# A minibinder against a putative lumazine-binding protein

The target is a putative lumazine-binding protein from Comamonadaceae, and the sequence used may be a single domain of it.

Target sequence: MRQDNIRGEVIGNLPAAVERYFQLMYDCDVAQFDNVFHPTAQLHGFTDDALVVWPTSAYREILATRISPMNSGAPREQEILLIDVVSSRQAMVKVRVRINQKVFVDHLGYLRTDEGWRITSKAFHLEGSAP

Starting binder, 94 residues: EEFKVLAPGSREDEYGIILAMFKDGNIFYVIDKDKKTNEYWLYIIKVKNGESPLKDVKLKVEKINDNLSLYTYELDGKTYKLLYDKKEDIVKRL

Modelled complex:
């Protein structure tokens, strides 16, 4: 057995971080928000053809007021499309996630601090709708 | 069984090289080469209930050709084999 496998622990915790993101998207439990997003995170994307930029305070409120996929009874559909690990401190994860009738593709920028992997940037793209 | 590699274009850092990462349900598998020892390791990460316990297992490797590698490991008294095709970015569990 490999002793003191810091690399394994660092790499092993990234899938768990992504699953925390998927869970937050499904249930919108904002008590878990800080376990997913770094306080300094910003989200970028287009809504109605306009660029929006949301700091974490704004996105937390969006999640807090959204009818979650769980509460609406929407199917839980999520997929990791790509994981690009740059180092023990930096990764990008591309995902597809269904939020109610909408399907998004996200680029999730992850950084690892002493507190673990957190999203520091999210660029989202509305890919389409689902029934 | 056949799995799509989620981390194509492996990256080398100061510790090692992630050669392949794939998942089976909530279990993630990472094939990694330790840069210091040149040993090959498999990380098995079970993601459940906000936890991700990790088990690491040393791999025996047989390089079949430039694109195919056969990895063998022992876990709980049982032998497992993974056939990694890096050209097609897939792993077959034999």
């Amino acid at each position: 057995m490999r002793q003191d496998n810091i690399r394994g622990e660092v790499i092993g915790n990234l899938p768990a971080a992504v699953e925390r993101y998927f869970q937050l998207m499904y249930d919108c439990d904002v008590a878990q928000f800080d376990n997913v997003f770094h306080p300094t995170a910003q989200l970028h994307g287009f809504t109605d053809d306009a660029l929006v930029v949301w700091p974490t305070s704004a996105y937390r409120e969006i999640l807090a007021t959204r009818i979650s996929p769980m509460n609406s009874g929407a199917p839980r559909e999520q997929e990791i499309l790509l994981i690009d690990v740059v180092s023990s401190r930096q990764a990008m994860v591309k995902v597809r996630v269904r939020i109610n009738q909408k399907v998004f593709v996200d680029h999730l920028g992850y950084l690892r601090t002493d507190e673990g992997w957190r999203i520091t940037s999210k660029a989202f793209h509305l890919e389409g709708s689902a029934p | 069984e056949e799995f799509k590699v989620l981390a194509p274009g492996s990256r080398e850092d100061e510790y090692g090289i992630i050669l392949a990462m794939f998942k089976d349900g909530n279990i993630f598998y990472v094939i990694d080469k330790d840069k210091k020892t040149n040993e090959y390791w498999l990380y098995i990460i079970k993601v459940k209930n906000g936890e991700s316990p990790l088990k690491d297992v040393k791999l025996k490797v047989e390089k079949i050709n430039d694109n195919l590698s056969l990895y063998t490991y022992e876990l709980d008294g049982k032998t497992y084999k993974l056939l990694y095709d890096k050209k097609e970015d897939i792993v077959k569990r034999l």

The site comprised a helical stretch from Arg7 to Arg20, a strand from Ile80 to Ser87, and the loop residues Met1, Arg2, Asn5 and Ser88. Every structure and binding outcome described here was computed, not measured. Replacements always refer to the binder, and each trial was compared with the current lead, initially the starting design.

## The periphery and the helix face

Trial 1, D89G, left predicted affinity about unchanged and was not kept. Neither aspartate nor glycine at this strand position made steady contact with the target.

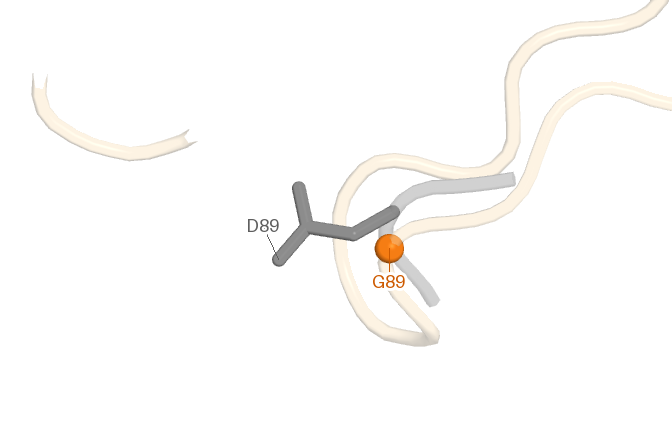
D89G, with no target residue near enough to draw; close-ups show old side chains in gray, new ones in orange and target residues in blue. Each close-up shows one of several predicted models, with close polar atoms joined by dashes; some don't hold up in repeat predictions, and the text doesn't count them.

In trial 2, V47I came out level in the prediction, so valine stayed. Both side chains rested against target Pro15 and Glu19, suggesting that this strand position had room for an extra carbon but little use for it.

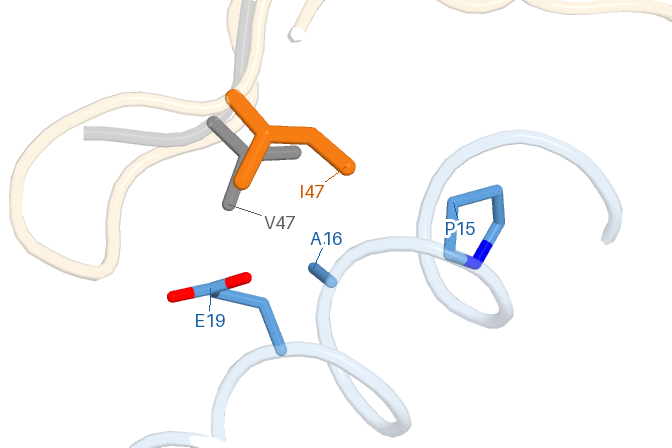
V47I beside target Pro15, Ala16 and Glu19.

Trial 3, L6M/E14H/V47H/L54Q, fell far behind in the prediction. No reliable binding pose emerged. In the lead, binder Leu6 had formed a backbone hydrogen bond with target Ile83, Glu14 had grazed target Ser88, and Val47 and Leu54 had covered the target helix. Making those last two polar may have spoiled a nonpolar surface, but no replacement was isolated.

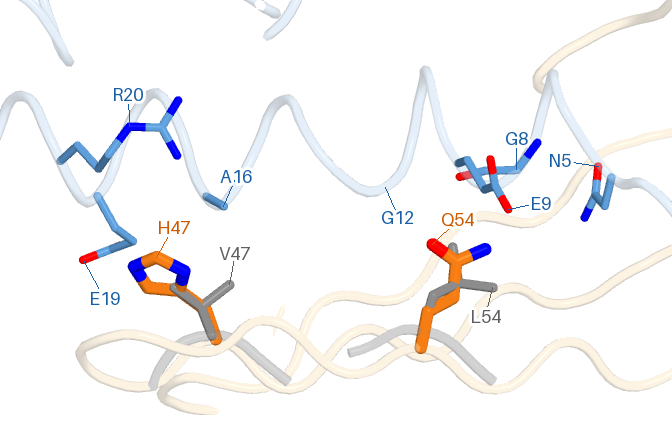
V47H and L54Q laid onto the earlier pose, near target Gly8, Gly12, Ala16 and Glu19.

## Around target Arg7 and the neighboring strand

Predicted affinity rose with I17K in trial 4, and the variant became the current lead. This strand residue only brushed target Arg7 before and after, so its own contacts did not explain the gain. Elsewhere, binder Ala7 now met target Ile83, and binder Tyr15 met target Ser88.

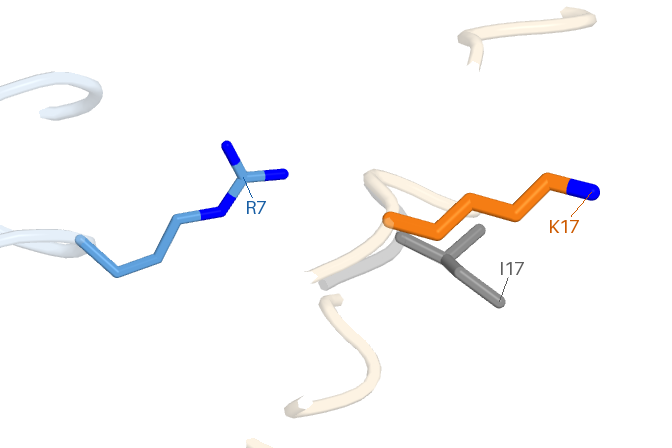
I17K near target Arg7.

Next door, G16S in trial 5 was computed to be strongly unfavorable. Glycine had lightly touched target Arg7, whereas serine lightly touched target Arg2. Binder Asp32 lost its packing against Arg7, and binder Glu14 and Tyr15 let go of target Ser88. Even a small side chain here may have displaced the adjoining loop.

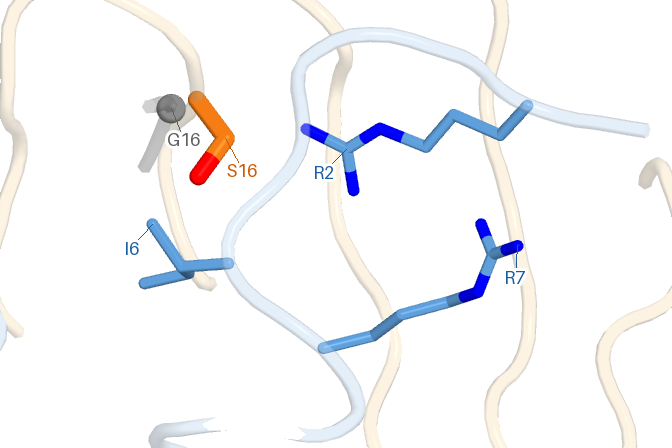
G16S with target Arg2, Ile6 and Arg7.

Trial 6, R11Y, came out behind in the prediction. This loop arginine, salt-bridged to target Asp84 at the start, only skimmed Val85 and Val86 in the current lead. Tyrosine lay against target Arg7, Ile11, Val85, Val86 and Ser87 and hydrogen-bonded to the Ser88 backbone. However, binder Pro8 left target Leu82, Tyr15 left target Ile6, and Glu14 lost its bond to Ser88, which may have outweighed the new packing.

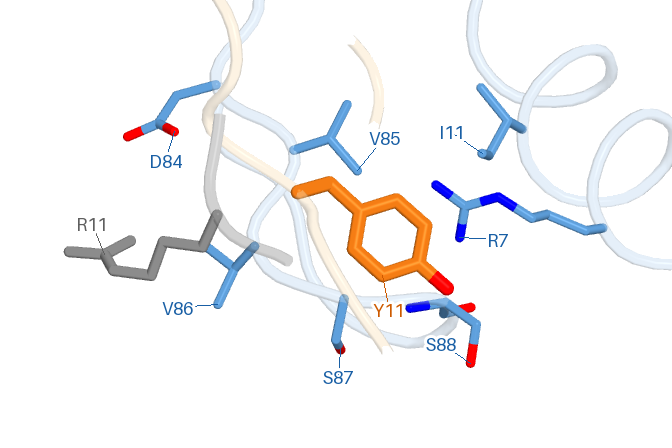
R11Y among target Arg7, Ile11 and Val85 through Ser88.

Trial 7, R11Y/I18M, was computed to be favorable and became the current lead. Tyr11 again filled the space between the target's helix and strand, now with a backbone hydrogen bond to Arg7. On the binder's sheet, Met18 covered target Ile11 and Val85, as isoleucine had. Farther away, binder Met21 reached target Pro15, Gly50 made a backbone hydrogen bond to target Arg20, and Asp56 formed a salt bridge with target Arg2.

Only I18M separated this variant from trial 6, so methionine made the difference when tyrosine was present. Its flexible, unbranched chain plausibly let the ring settle on the same hydrophobic patch. I18M was never tried alone.

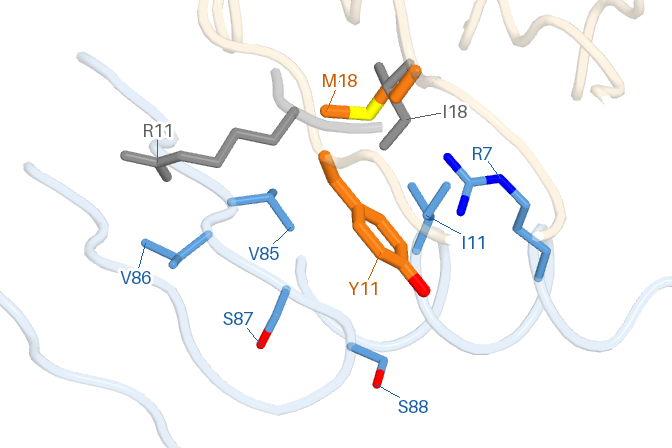
R11Y/I18M, with the old binder laid onto the new pose, beside target Arg7, Ile11, Val85 and Ser87.

With G16S/D89L in trial 8, predicted affinity fell sharply. Gly16 had by now gained a backbone hydrogen bond to target Arg7; serine instead leaned on Arg7 and bonded to target Asn5. The lead's contacts with target Arg20, and between binder Met21 and target Pro15, were lost. Position 89 stayed clear of the target, and trial 5 made serine the likelier cause.

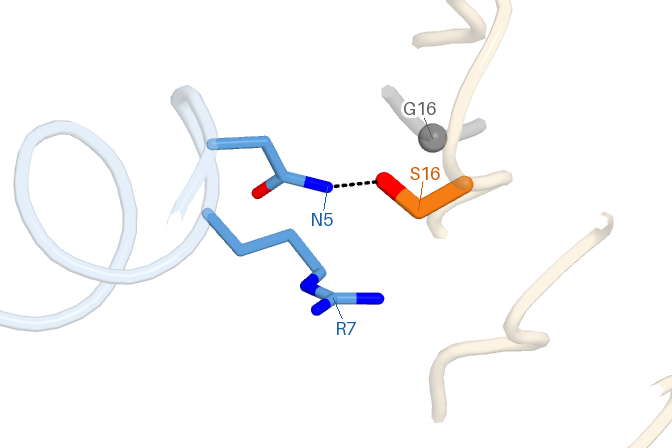
G16S with target Asn5 and Arg7.

## The sheet over the target helix

Trial 9, L6M/M18D/Y43L/L54H, was computed to be highly unfavorable. Met6 touched target Ile80 but lacked the backbone bond to Ile83. Asp18 hardly reached target Ile11, putting a charge where methionine had supplied nonpolar cover. Leu43 kept tyrosine's contact with target Gly8 but lost its packing on Asn5 and its hydrogen bond to Arg2. His54 stayed on Gly8 and added a bond to Asn5. The aspartate was a chemically plausible culprit, though the effects could not be separated.

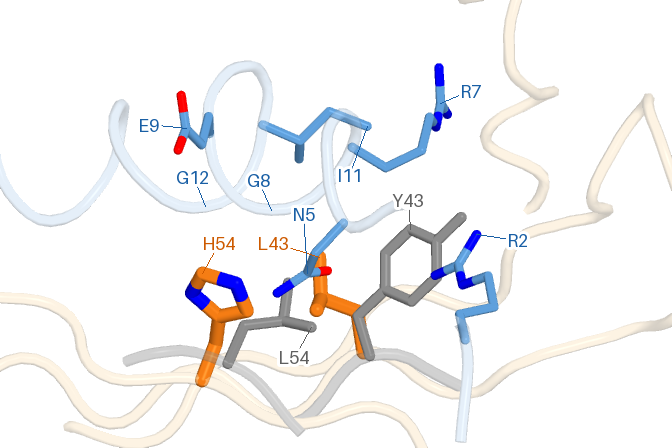
Y43L and L54H near target Arg2, Asn5 and Gly8.

K17A/F28L, in trial 10, came out far behind in the prediction. Ala17, like lysine, scarcely met target Arg7. Phe28 had spanned target Pro15 and Ile80, while the shorter leucine reached only Pro15. Binder Leu6 also lost its backbone bond to target Ile83, and Met18 slipped off target Ile11. The ring may have helped seat the binder across helix and strand, but removing Lys17 could also have contributed.

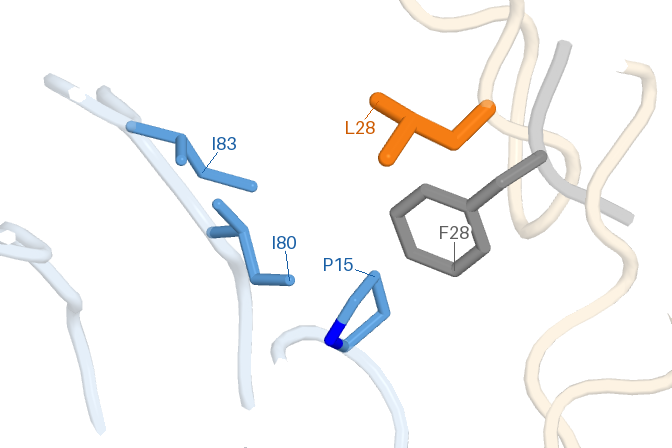
F28L with target Pro15, Ile80 and Ile83.

In trial 11, D32E alone lowered predicted affinity steeply. Aspartate on this strand had formed a salt bridge with target Arg7, and glutamate bridged to both Arg7 and Arg2. Yet binder Tyr11 lost its backbone bond to Arg7 and its packing on Arg7 and Ile11. The longer acid probably disturbed the arrangement around Arg7 that the tyrosine relied on.

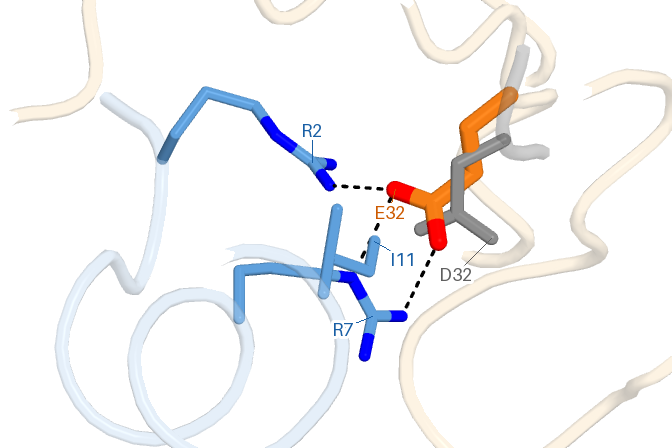
D32E with target Arg2, Arg7 and Ile11.

## Edge strands, loops and outlying positions

Trial 12, L6Y/E12R/D32E/S52T, also ended far behind in the prediction. The complex could not be modelled with confidence. Previously, binder Leu6 had paired with the target Ile83 backbone, Ser52 had hydrogen-bonded to target Gly12 and Asn13, and Glu12 had made no lasting contact. Since D32E had been costly alone, little could be inferred about the others.

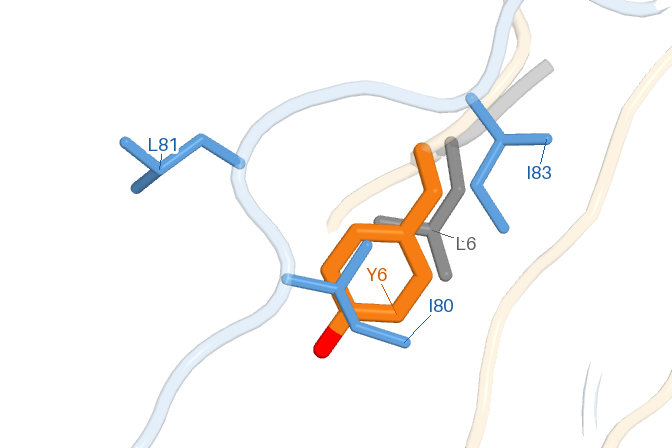
L6Y near target Ile80, Leu81 and Ile83.

Predicted affinity dropped markedly with K17I/I27K in trial 13. The restored Ile17 still only grazed target Arg7, and strand position 27 had no steady contact in either form. Binder Met21 lost target Pro15, and Asp56 lost its salt bridge to target Arg2. The result agreed with the earlier preference for Lys17, although I27K confounded it and any effect seemed indirect.

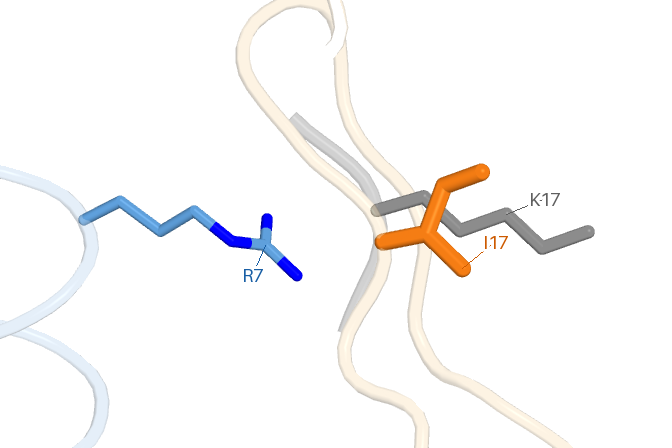
K17I beside target Arg7.

Trial 14, E51D/D56N, was computed to be very unfavorable. Shortening loop residue 51 removed a faint contact with target Ala16. Asp56 had held target Arg2 by a salt bridge and Asn5 by a hydrogen bond, whereas neutral asparagine merely skirted Arg2. Binder Tyr43 also left Asn5, and Met18 left target Ile11. Losing the charge was the more natural explanation, though it was not tested separately.

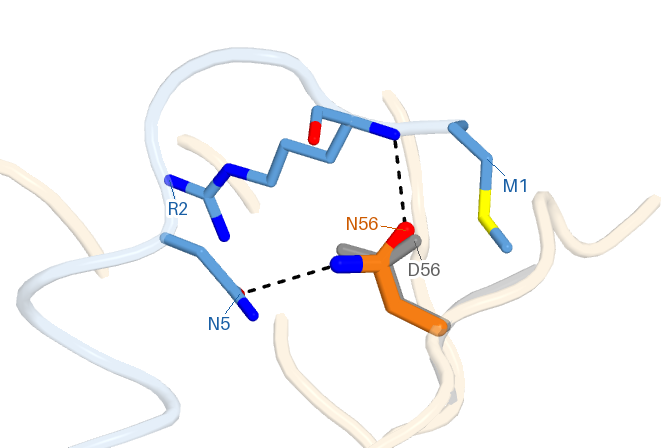
D56N with target Met1, Arg2 and Asn5.

Trial 15, S52A/N65S/T72S/D89L, came out ahead in the prediction and became the current lead. Loop residue Ala52 gave up serine's hydrogen bonds to the target Gly12 backbone and Asn13, keeping only light contact there and with Ala16. The other replacements lay on strands, without steady target contact. Binder Tyr11 gained a backbone bond with target Val85, and Asp32 and Asp34 engaged target Arg2 more fully as Asp56 lost its salt bridge to it. A subtle reseating may have helped, but no single replacement could be credited.

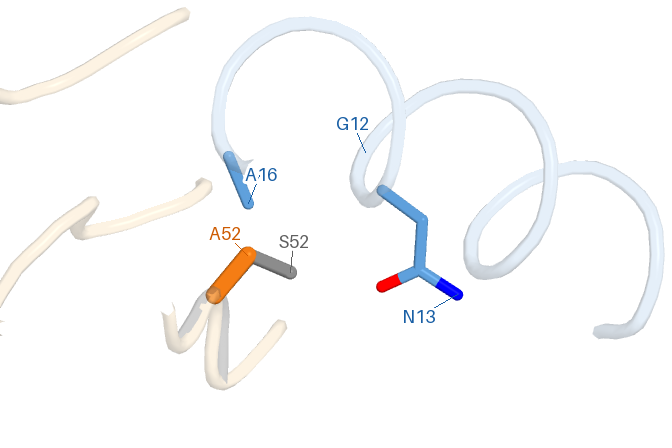
S52A near target Gly12, Asn13 and Ala16.

Trial 16, I27K/K60E, lowered predicted affinity and was not kept. Neither strand position held a steady target contact before or after. Binder Gly50 lost its bond to target Arg20, while Ser10 and Met21 gained packing on the target strand, leaving no clear explanation in the contacts.

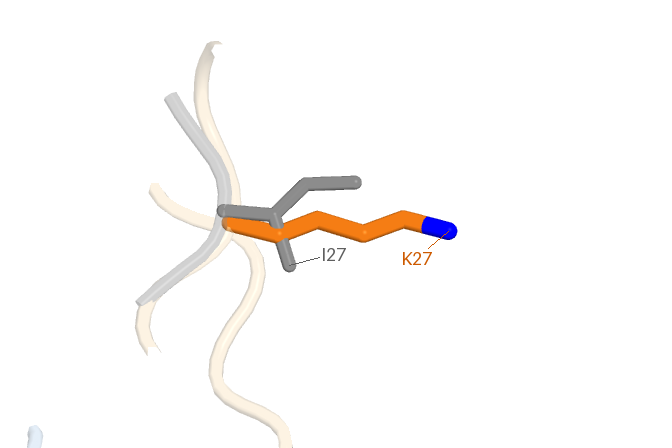
I27K, with no target residue within drawing distance.

## The whole interface

The best design overall came from trial 15 and carried R11Y/I17K/I18M/S52A/N65S/T72S/D89L. It came out far ahead of the start in the prediction, with a confidently modelled interface.

Final binder: EEFKVLAPGSYEDEYGKMLAMFKDGNIFYVIDKDKKTNEYWLYIIKVKNGEAPLKDVKLKVEKISDNLSLYSYELDGKTYKLLYDKKELIVKRL

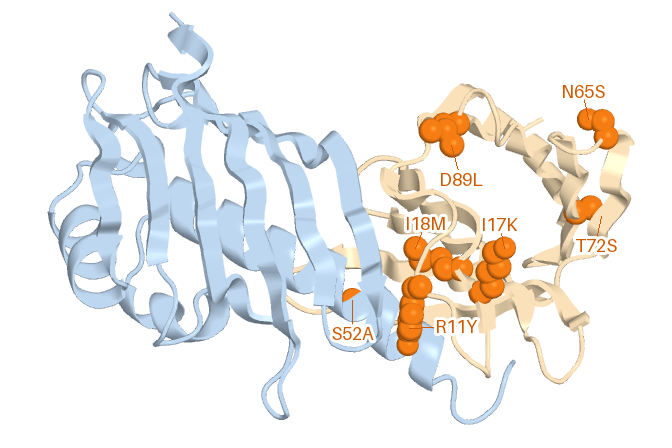
The final complex, with the target in pale blue, the binder in pale orange and side chains that differ from the start as orange spheres.

The predictions favored nonpolar cover along the target's helix and strand. Binder Tyr11 with the flexible Met18 covered target Ile11 and Val85, Val30 added to the cover on Ile11, and aromatic Phe28 spanned Pro15 and Ile80. Binder Leu54, Ile45 and Val47 followed the helix over Gly8, Gly12 and Pro15, with isoleucine tolerated at position 47. Backbone bonds from binder positions 6, 10 and 11 fastened the target strand at Ile83 and Val85.

Around target Arg2, Asn5 and Arg7, the favored design placed short acids at binder positions 13, 32, 34 and 56, supported by Trp41 and Tyr43. The predictions also preferred glycine at 16 and lysine at 17, despite their limited contact.

The clearest things to avoid were serine at 16, glutamate at 32, and tyrosine at 11 while isoleucine remained at 18. Combined replacements argued more tentatively against polar residues on the helix-facing surface, a smaller residue at 28, a neutral one at 56 and lysine at 27. Added contacts at one position were often not enough to raise predicted affinity when neighboring residues lost theirs.